Student: A helical leucine of the target, the CATRA-Associated Small Protein domain-containing protein, lies against both a glutamate and a tyrosine of this 92-residue minibinder.

The target sequence is: MPRGLWKRGKDDDPARASAVREDAAELLRRARDWELSPTRWSVLDEILDSISAAETAGDLKQLAEATGDLRLLDPLRLTPLGPPPPDAPVKTQAPERTRERLNVLVHRLSSGKTGGNR

The starting binder is: SEEELERELREILEKYGAKFHISRRDRGVEVLLKKPLPKEKFREMIKELREFMLKFGIDGVYIRHEEFGWIFGLERDGKPIEYINPRYLLEQ

In silico complex, binder last:
Amino acid sequence: MPRGLWKRGKDDDPARASAVREDAAELLRRARDWELSPTRWSVLDEILDSISAAETAGDLKQLAEATGDLRLLDPLRLTPLGPPPPDAPVKTQAPERTRERLNVLVHRLSSGKTGGNR
Amino acid sequence: SEEELERELREILEKYGAKFHISRRDRGVEVLLKKPLPKEKFREMIKELREFMLKFGIDGVYIRHEEFGWIFGLERDGKPIEYINPRYLLEQ
């Protein structure tokens, strides 16, 4: 079986690895501008732990899964037509430490070619 | 089991050509559509997804279209959230 273009495993395909990393980096960039409740920011911090661990381990499956979890925090998934209810949870910009973590992970995912080294 | 949940969700969504992601943290589900569905097919999919949510205790199912973004949402403990992209529905 030719090695190049055929029948690679998921984790061995460089194009797939690059796409998974780029997808995560793009979503992390957008998350810097999200407004979330404090509880949802805590959930996001846990997801960042998973992204960091996946990046360090070079685990593309875990990275893709954590990216999906992050996507489900997107505040736009809950944007109904009409004014928000008066008792809607208070939302804030990213806490400073979370913003810093987002920036670090964006940099790591955008600059590494093999993932998981550091 | 988690494997049974994923298998049943795949069986539902294959009928509509949709992909999905299951969050293990929130018991939430993303459904990804790559093209518009006819209105009747969309309604059928929503009915199946509601039954799936009740069976497996899923807290939310959120439907994203590759081109249009988030277009519909269902939450088990709350009212349905419609993002209302009328263009998506009208292009059926």

Tutor: That is target Leu72, under binder Glu30 and Tyr62. Every structure and binding outcome we discuss is computed, not measured. Replacements are always in the binder, and each mutant is compared with the template, the best design so far.

Student: With W70I and E75V, does the binder become less sticky?

Tutor: Yes, far less, by prediction. Binder Trp70, in a loop, rests against target Arg71, Asp74, Leu76 and Arg77 and hydrogen-bonds to Asp74, while binder Glu75 only grazes target Leu78. The mutant has no reliable pose. Isoleucine lacks the broad ring and its NH donor, but the two replacements cannot be judged separately.

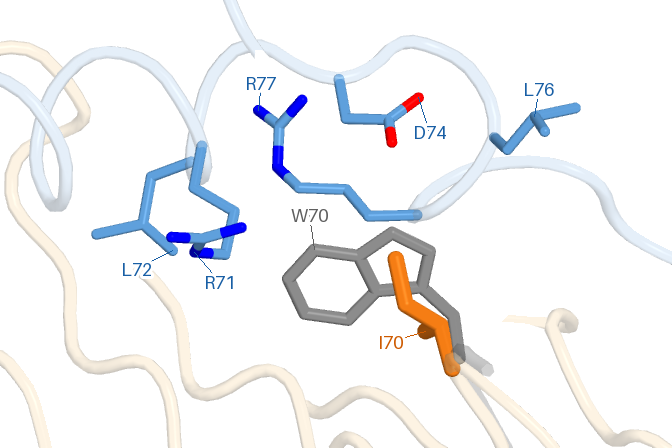
W70I is overlaid on the template pose near target Arg71, Asp74 and Arg77, with the old side chain gray, the new orange and target residues blue. Only one of the repeated predictions is pictured each time, with dashes for its possible hydrogen bonds; some don't hold up in repeat predictions, and the text doesn't count them.

Student: If we swap in S23Q, does the binder hold on differently?

Tutor: It is predicted to lose much of its hold. Ser23, on the binder's first strand, hydrogen-bonds to target Asp69. Glutamine's placement is uncertain, but it may be too long for that spacing.

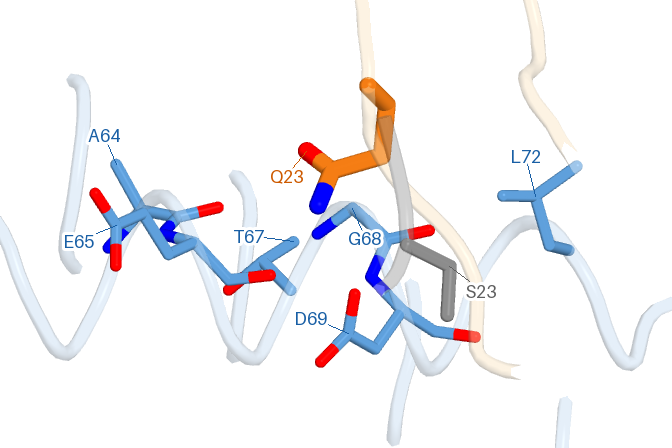
S23Q is overlaid on the template pose near target Gly68, Asp69 and Leu72.

Student: How does D26K affect the bound state?

Tutor: The modelled complex is destabilised. Binder Asp26 forms a salt bridge from its loop to target Arg40. Lysine's contacts are unresolved, though its positive charge could repel that arginine.

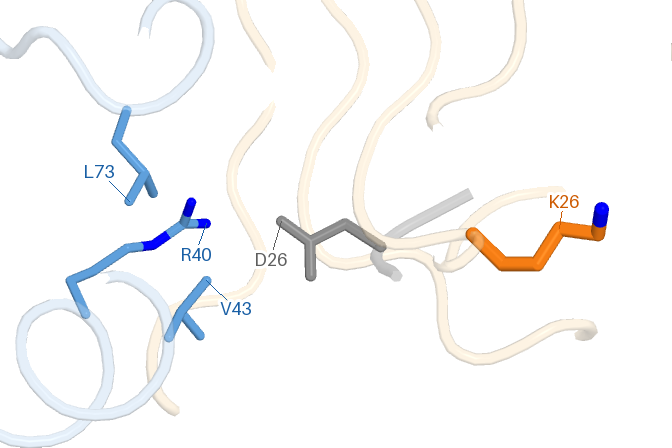
D26K appears with target Arg40, Val43 and Leu73.

Student: What's the verdict on Y62M?

Tutor: Unfavorable: much weaker predicted binding. Tyr62, on the binder's third strand, covers target Leu72, Arg77 and Leu78. No dependable pose emerges with methionine, whose thin, flexible chain probably cannot supply the same flat surface.

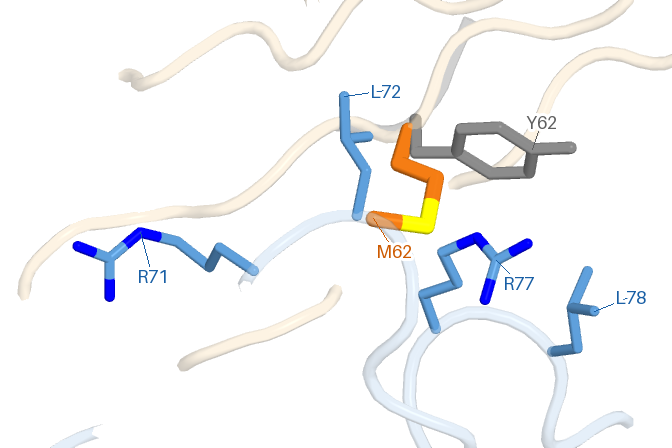
Y62M is overlaid on the template pose near target Leu72, Arg77 and Leu78.

Student: What does R64Q do to binding?

Tutor: It weakens predicted binding. Binder Arg64, also on the third strand, lies against target Arg71 despite their like charges. The mutant's arrangement is unclear, but arginines can stack, and that packing may outweigh the repulsion.

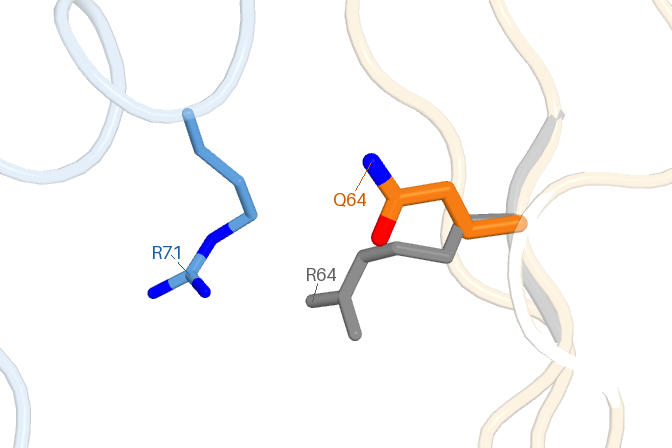
R64Q is overlaid on the template pose beside target Arg71.

Student: Is the binder less sticky with W70H?

Tutor: Yes, it is expected to be much less sticky, and it has no trustworthy pose. Histidine could in principle still donate a hydrogen bond to target Asp74, so its smaller ring may be the problem.

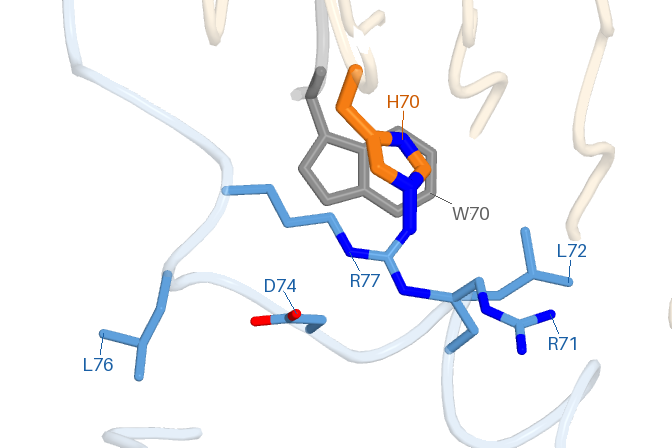
W70H appears with target Arg71, Asp74, Leu76 and Arg77.

Student: Does H21Y change the binder's hold?

Tutor: Yes, the computed hold loosens. His21, on the binder's first strand, sits against target Glu65 and Gly68 and hydrogen-bonds to Asp69. Tyrosine cannot be placed reliably; it may be too long to keep that bond so near the helix.

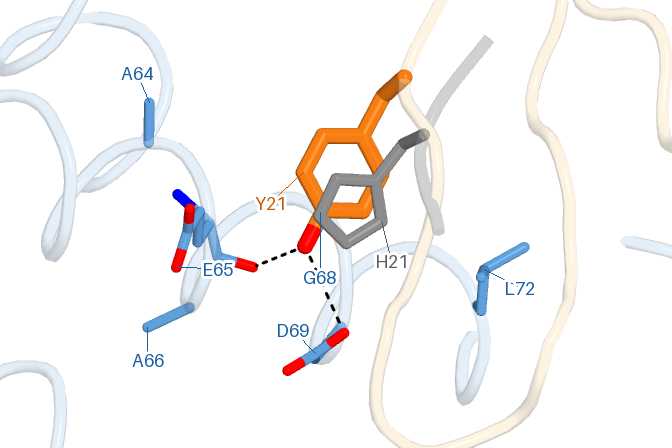
H21Y appears with target Glu65, Gly68 and Asp69.

Student: How would you characterise the impact of E30M with W70Y?

Tutor: The predicted bound state is greatly destabilised, leaving the new contacts unknown. Glu30, on the binder's second strand, touches target Leu72, a plausible partner for methionine. Tyrosine keeps binder position 70 aromatic but changes its shape and moves its donor. Either replacement could be responsible.

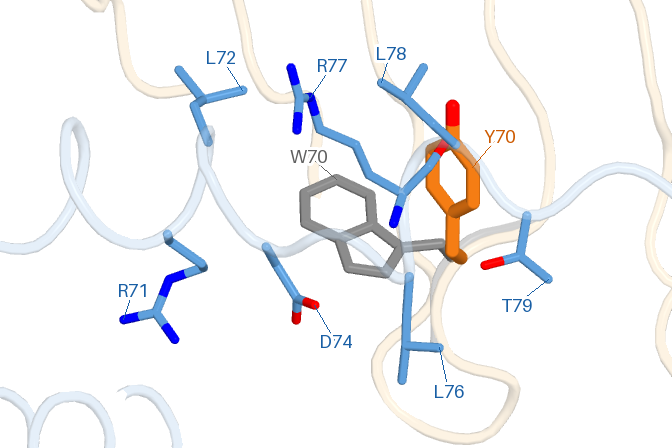
W70Y is overlaid on the template pose near target Arg71, Asp74 and Arg77.

Student: And the verdict on W70E?

Tutor: Unfavorable: far weaker computed binding, without a settled pose. Glutamate might seem to suit target Arg71 and Arg77, but it removes the ring they lie against and could repel target Asp74.

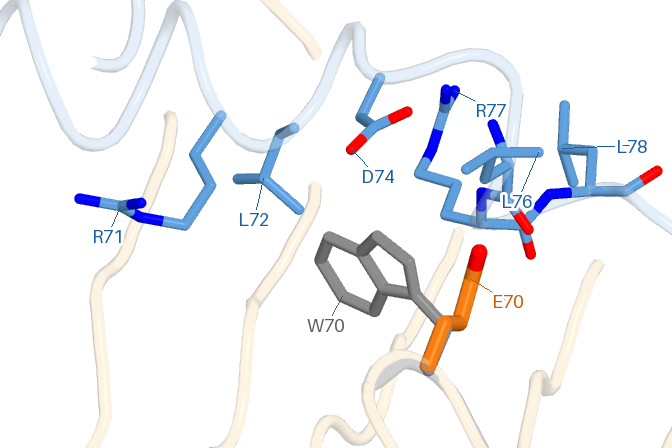
W70E is overlaid on the template pose near target Arg71, Asp74 and Arg77.

Student: What does Y83K do?

Tutor: It strengthens predicted binding, so this mutant becomes the template. Binder Tyr83, in a loop, contacts target Arg77, Leu78 and Thr79 and hydrogen-bonds to the Arg77 backbone. Lysine merely brushes target Thr79 and Leu81, and binder Ser23 loses its bond to target Asp69. These contacts do not explain the gain.

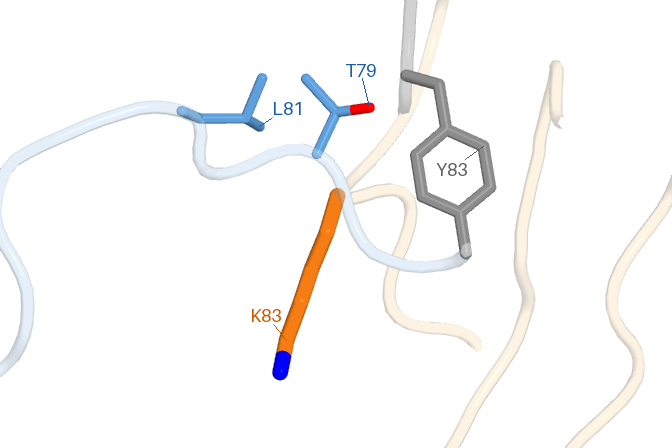
Y83K appears near target Thr79 and Leu81, with the old binder overlaid on the new pose.

Student: Do E30F and I84H make this template less sticky?

Tutor: Yes, far less in the prediction. Binder Glu30 meets target Leu72, and binder Ile84, in a loop, meets target Arg77 and Thr79. Phenylalanine might crowd the leucine, but with paired replacements and no credible pose, that is conjecture.

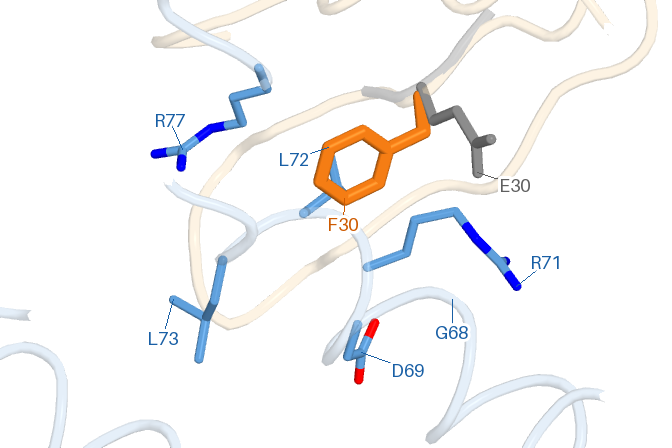
E30F is overlaid on the template pose near target Asp69, Arg71 and Leu72.

Student: Does W70Y alone alter the hold?

Tutor: Yes, the modelled hold drops sharply. Tyrosine's contacts are undetermined, but aromatic character alone seems insufficient. Tryptophan's fused rings probably span the target patch from Arg71 to Arg77 while aiming a donor at Asp74.

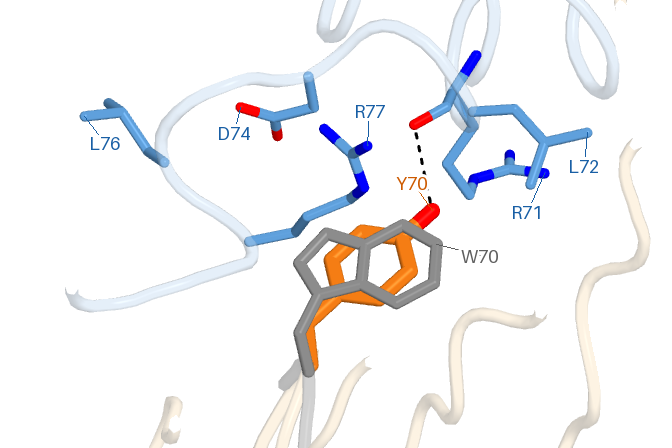
W70Y appears with target Arg71, Asp74, Leu76 and Arg77.

Student: How do S23E and D26N affect the bound state?

Tutor: It is predicted to be strongly destabilised, with no clear geometry. In this template, binder Ser23 only skims target Asp69 and Leu72, and binder Asp26 still pairs with target Arg40. Glutamate could repel Asp69, while asparagine cannot form the salt bridge; their shares are unknown.

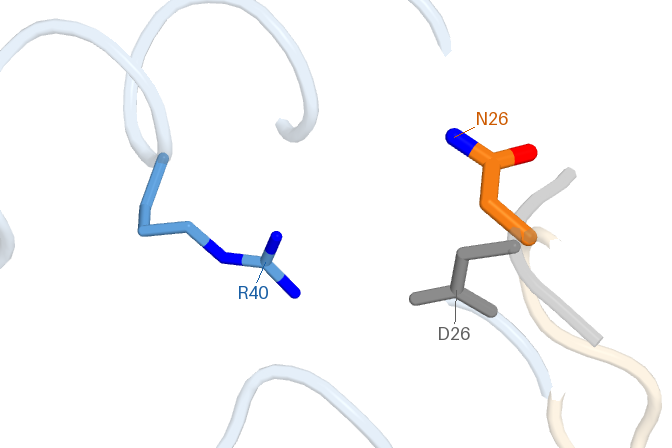
D26N is overlaid on the template pose beside target Arg40.

Student: What's the binding verdict on V29F?

Tutor: Unfavorable: binding is expected to be much weaker. Val29, on the binder's second strand, hardly reaches target Leu72, and the mutant's pose is uncertain, so contacts explain little. The bulky ring might disturb the binder's own packing.

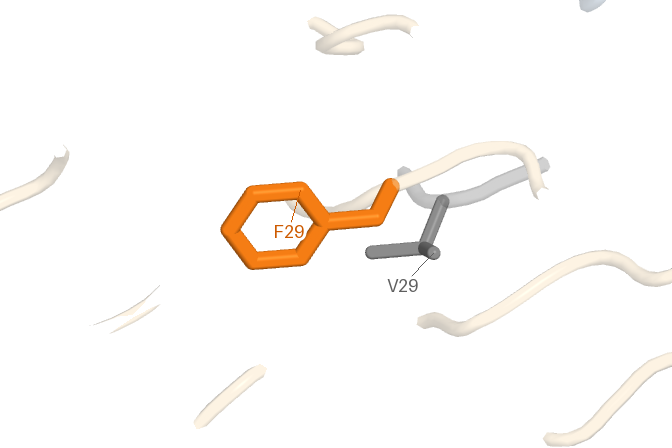
V29F is overlaid on the template pose, with no target residue close enough to draw.

Student: What do R25E and N85E do to binding?

Tutor: They greatly weaken predicted binding. From its loop, binder Arg25 lies along target Ile47, hydrogen-bonds to Ser50 and forms a salt bridge with Asp69. Binder Asn85 has no consistent target contact. Charge reversal at position 25 is the likelier cause, though it is not isolated and the new contacts are unresolved.

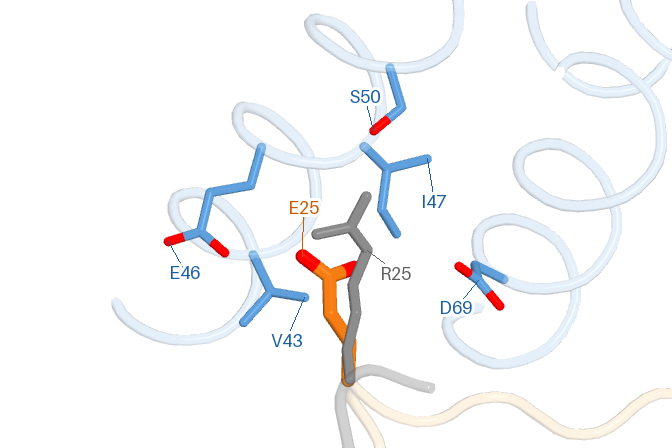
R25E is overlaid on the template pose near target Glu46, Ile47, Ser50 and Asp69.

Student: With D26L, does the binder become less sticky?

Tutor: No, it is predicted to become far stickier, and this mutant is the new template. Binder position 26 gives up its salt bridge to target Arg40, and the leucine settles against target Asp69, Leu72 and Leu73. Binder Ser23 also regains its bond to Asp69. Covering those leucines is probably worth more than an exposed ion pair, and lysine, with its charged tip, would suit them less well.

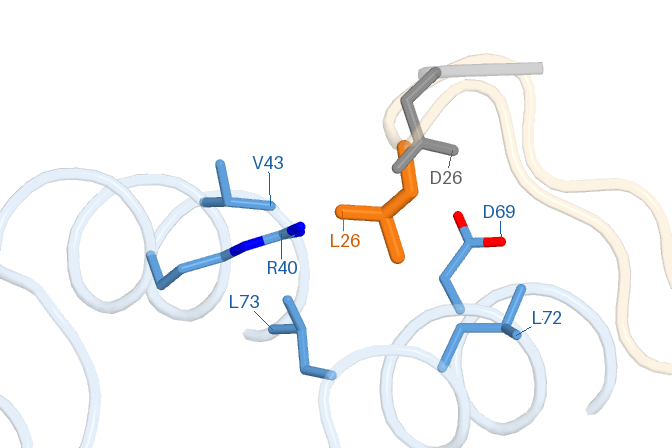
D26L appears with target Arg40, Asp69, Leu72 and Leu73.

Student: If we swap in G28S and I84H, is the hold any different?

Tutor: Yes, the computed hold improves, and both are kept. Binder position 28, on the second strand, grazes target Leu72 as either glycine or serine. Binder Ile84 touches target Leu78 in this template, whereas histidine lies against Leu81. Binder Lys83 gains a hydrogen bond to the backbone of target Leu76, and binder Leu26 loses its packing against target Asp69. The loop around Lys83 may sit better, but neither replacement can take sole credit.

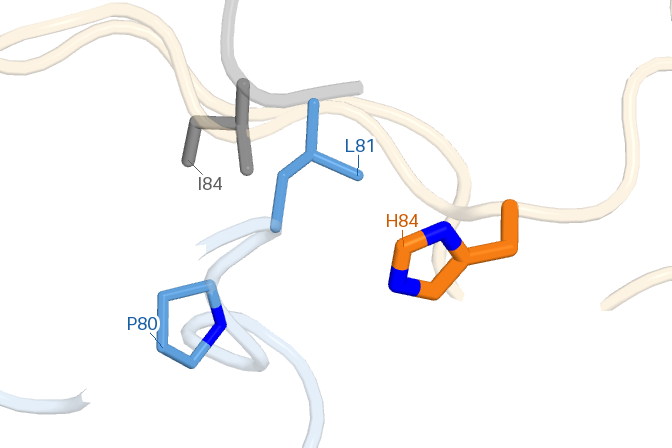
I84H appears near target Pro80 and Leu81, with the old binder overlaid on the new pose.

Student: Which design is best overall?

Tutor: The one carrying D26L, G28S, Y83K and I84H. Its predicted binding is far better than the starting binder's, and its interface is modelled confidently.

Its sequence is: SEEELERELREILEKYGAKFHISRRLRSVEVLLKKPLPKEKFREMIKELREFMLKFGIDGVYIRHEEFGWIFGLERDGKPIEKHNPRYLLEQ

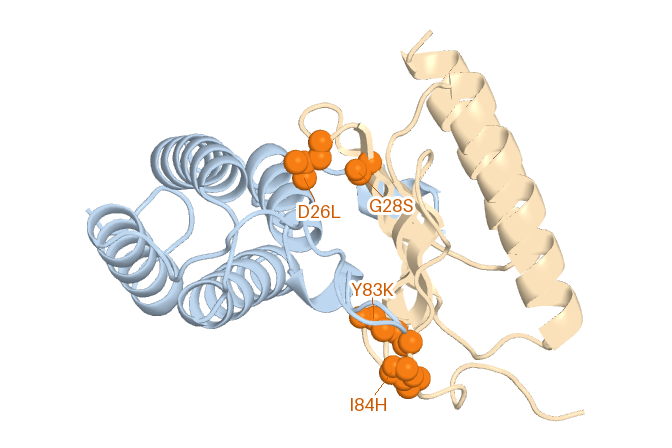
The final complex shows the target in pale blue, the binder in pale orange and side chains that differ from the start as orange spheres.

Student: So what does this target want from a binder?

Tutor: The predictions favor nonpolar cover for the target's leucines: binder Leu26 over Leu72 and Leu73, and binder Tyr62 over Leu72 and Leu78. They favor tryptophan at binder position 70, lying against target Arg71 and Arg77 and bonding to Asp74.

Around target Asp69, they favor the hydrogen bonds of binder His21 and Ser23 and the positive charge of binder Arg25, which also pairs with target Glu46 in the final design. Binder Arg64 is preferred to glutamine despite the neighbouring like charge, and Lys83 to tyrosine. Binder Ser28 and His84 are supported only as a pair.

In the binder, the predictions argue against smaller rings or an acid at position 70, methionine at 62, longer or bulkier side chains at 21, 23 and 29, lysine at 26 and, more tentatively, negative charge near target Asp69.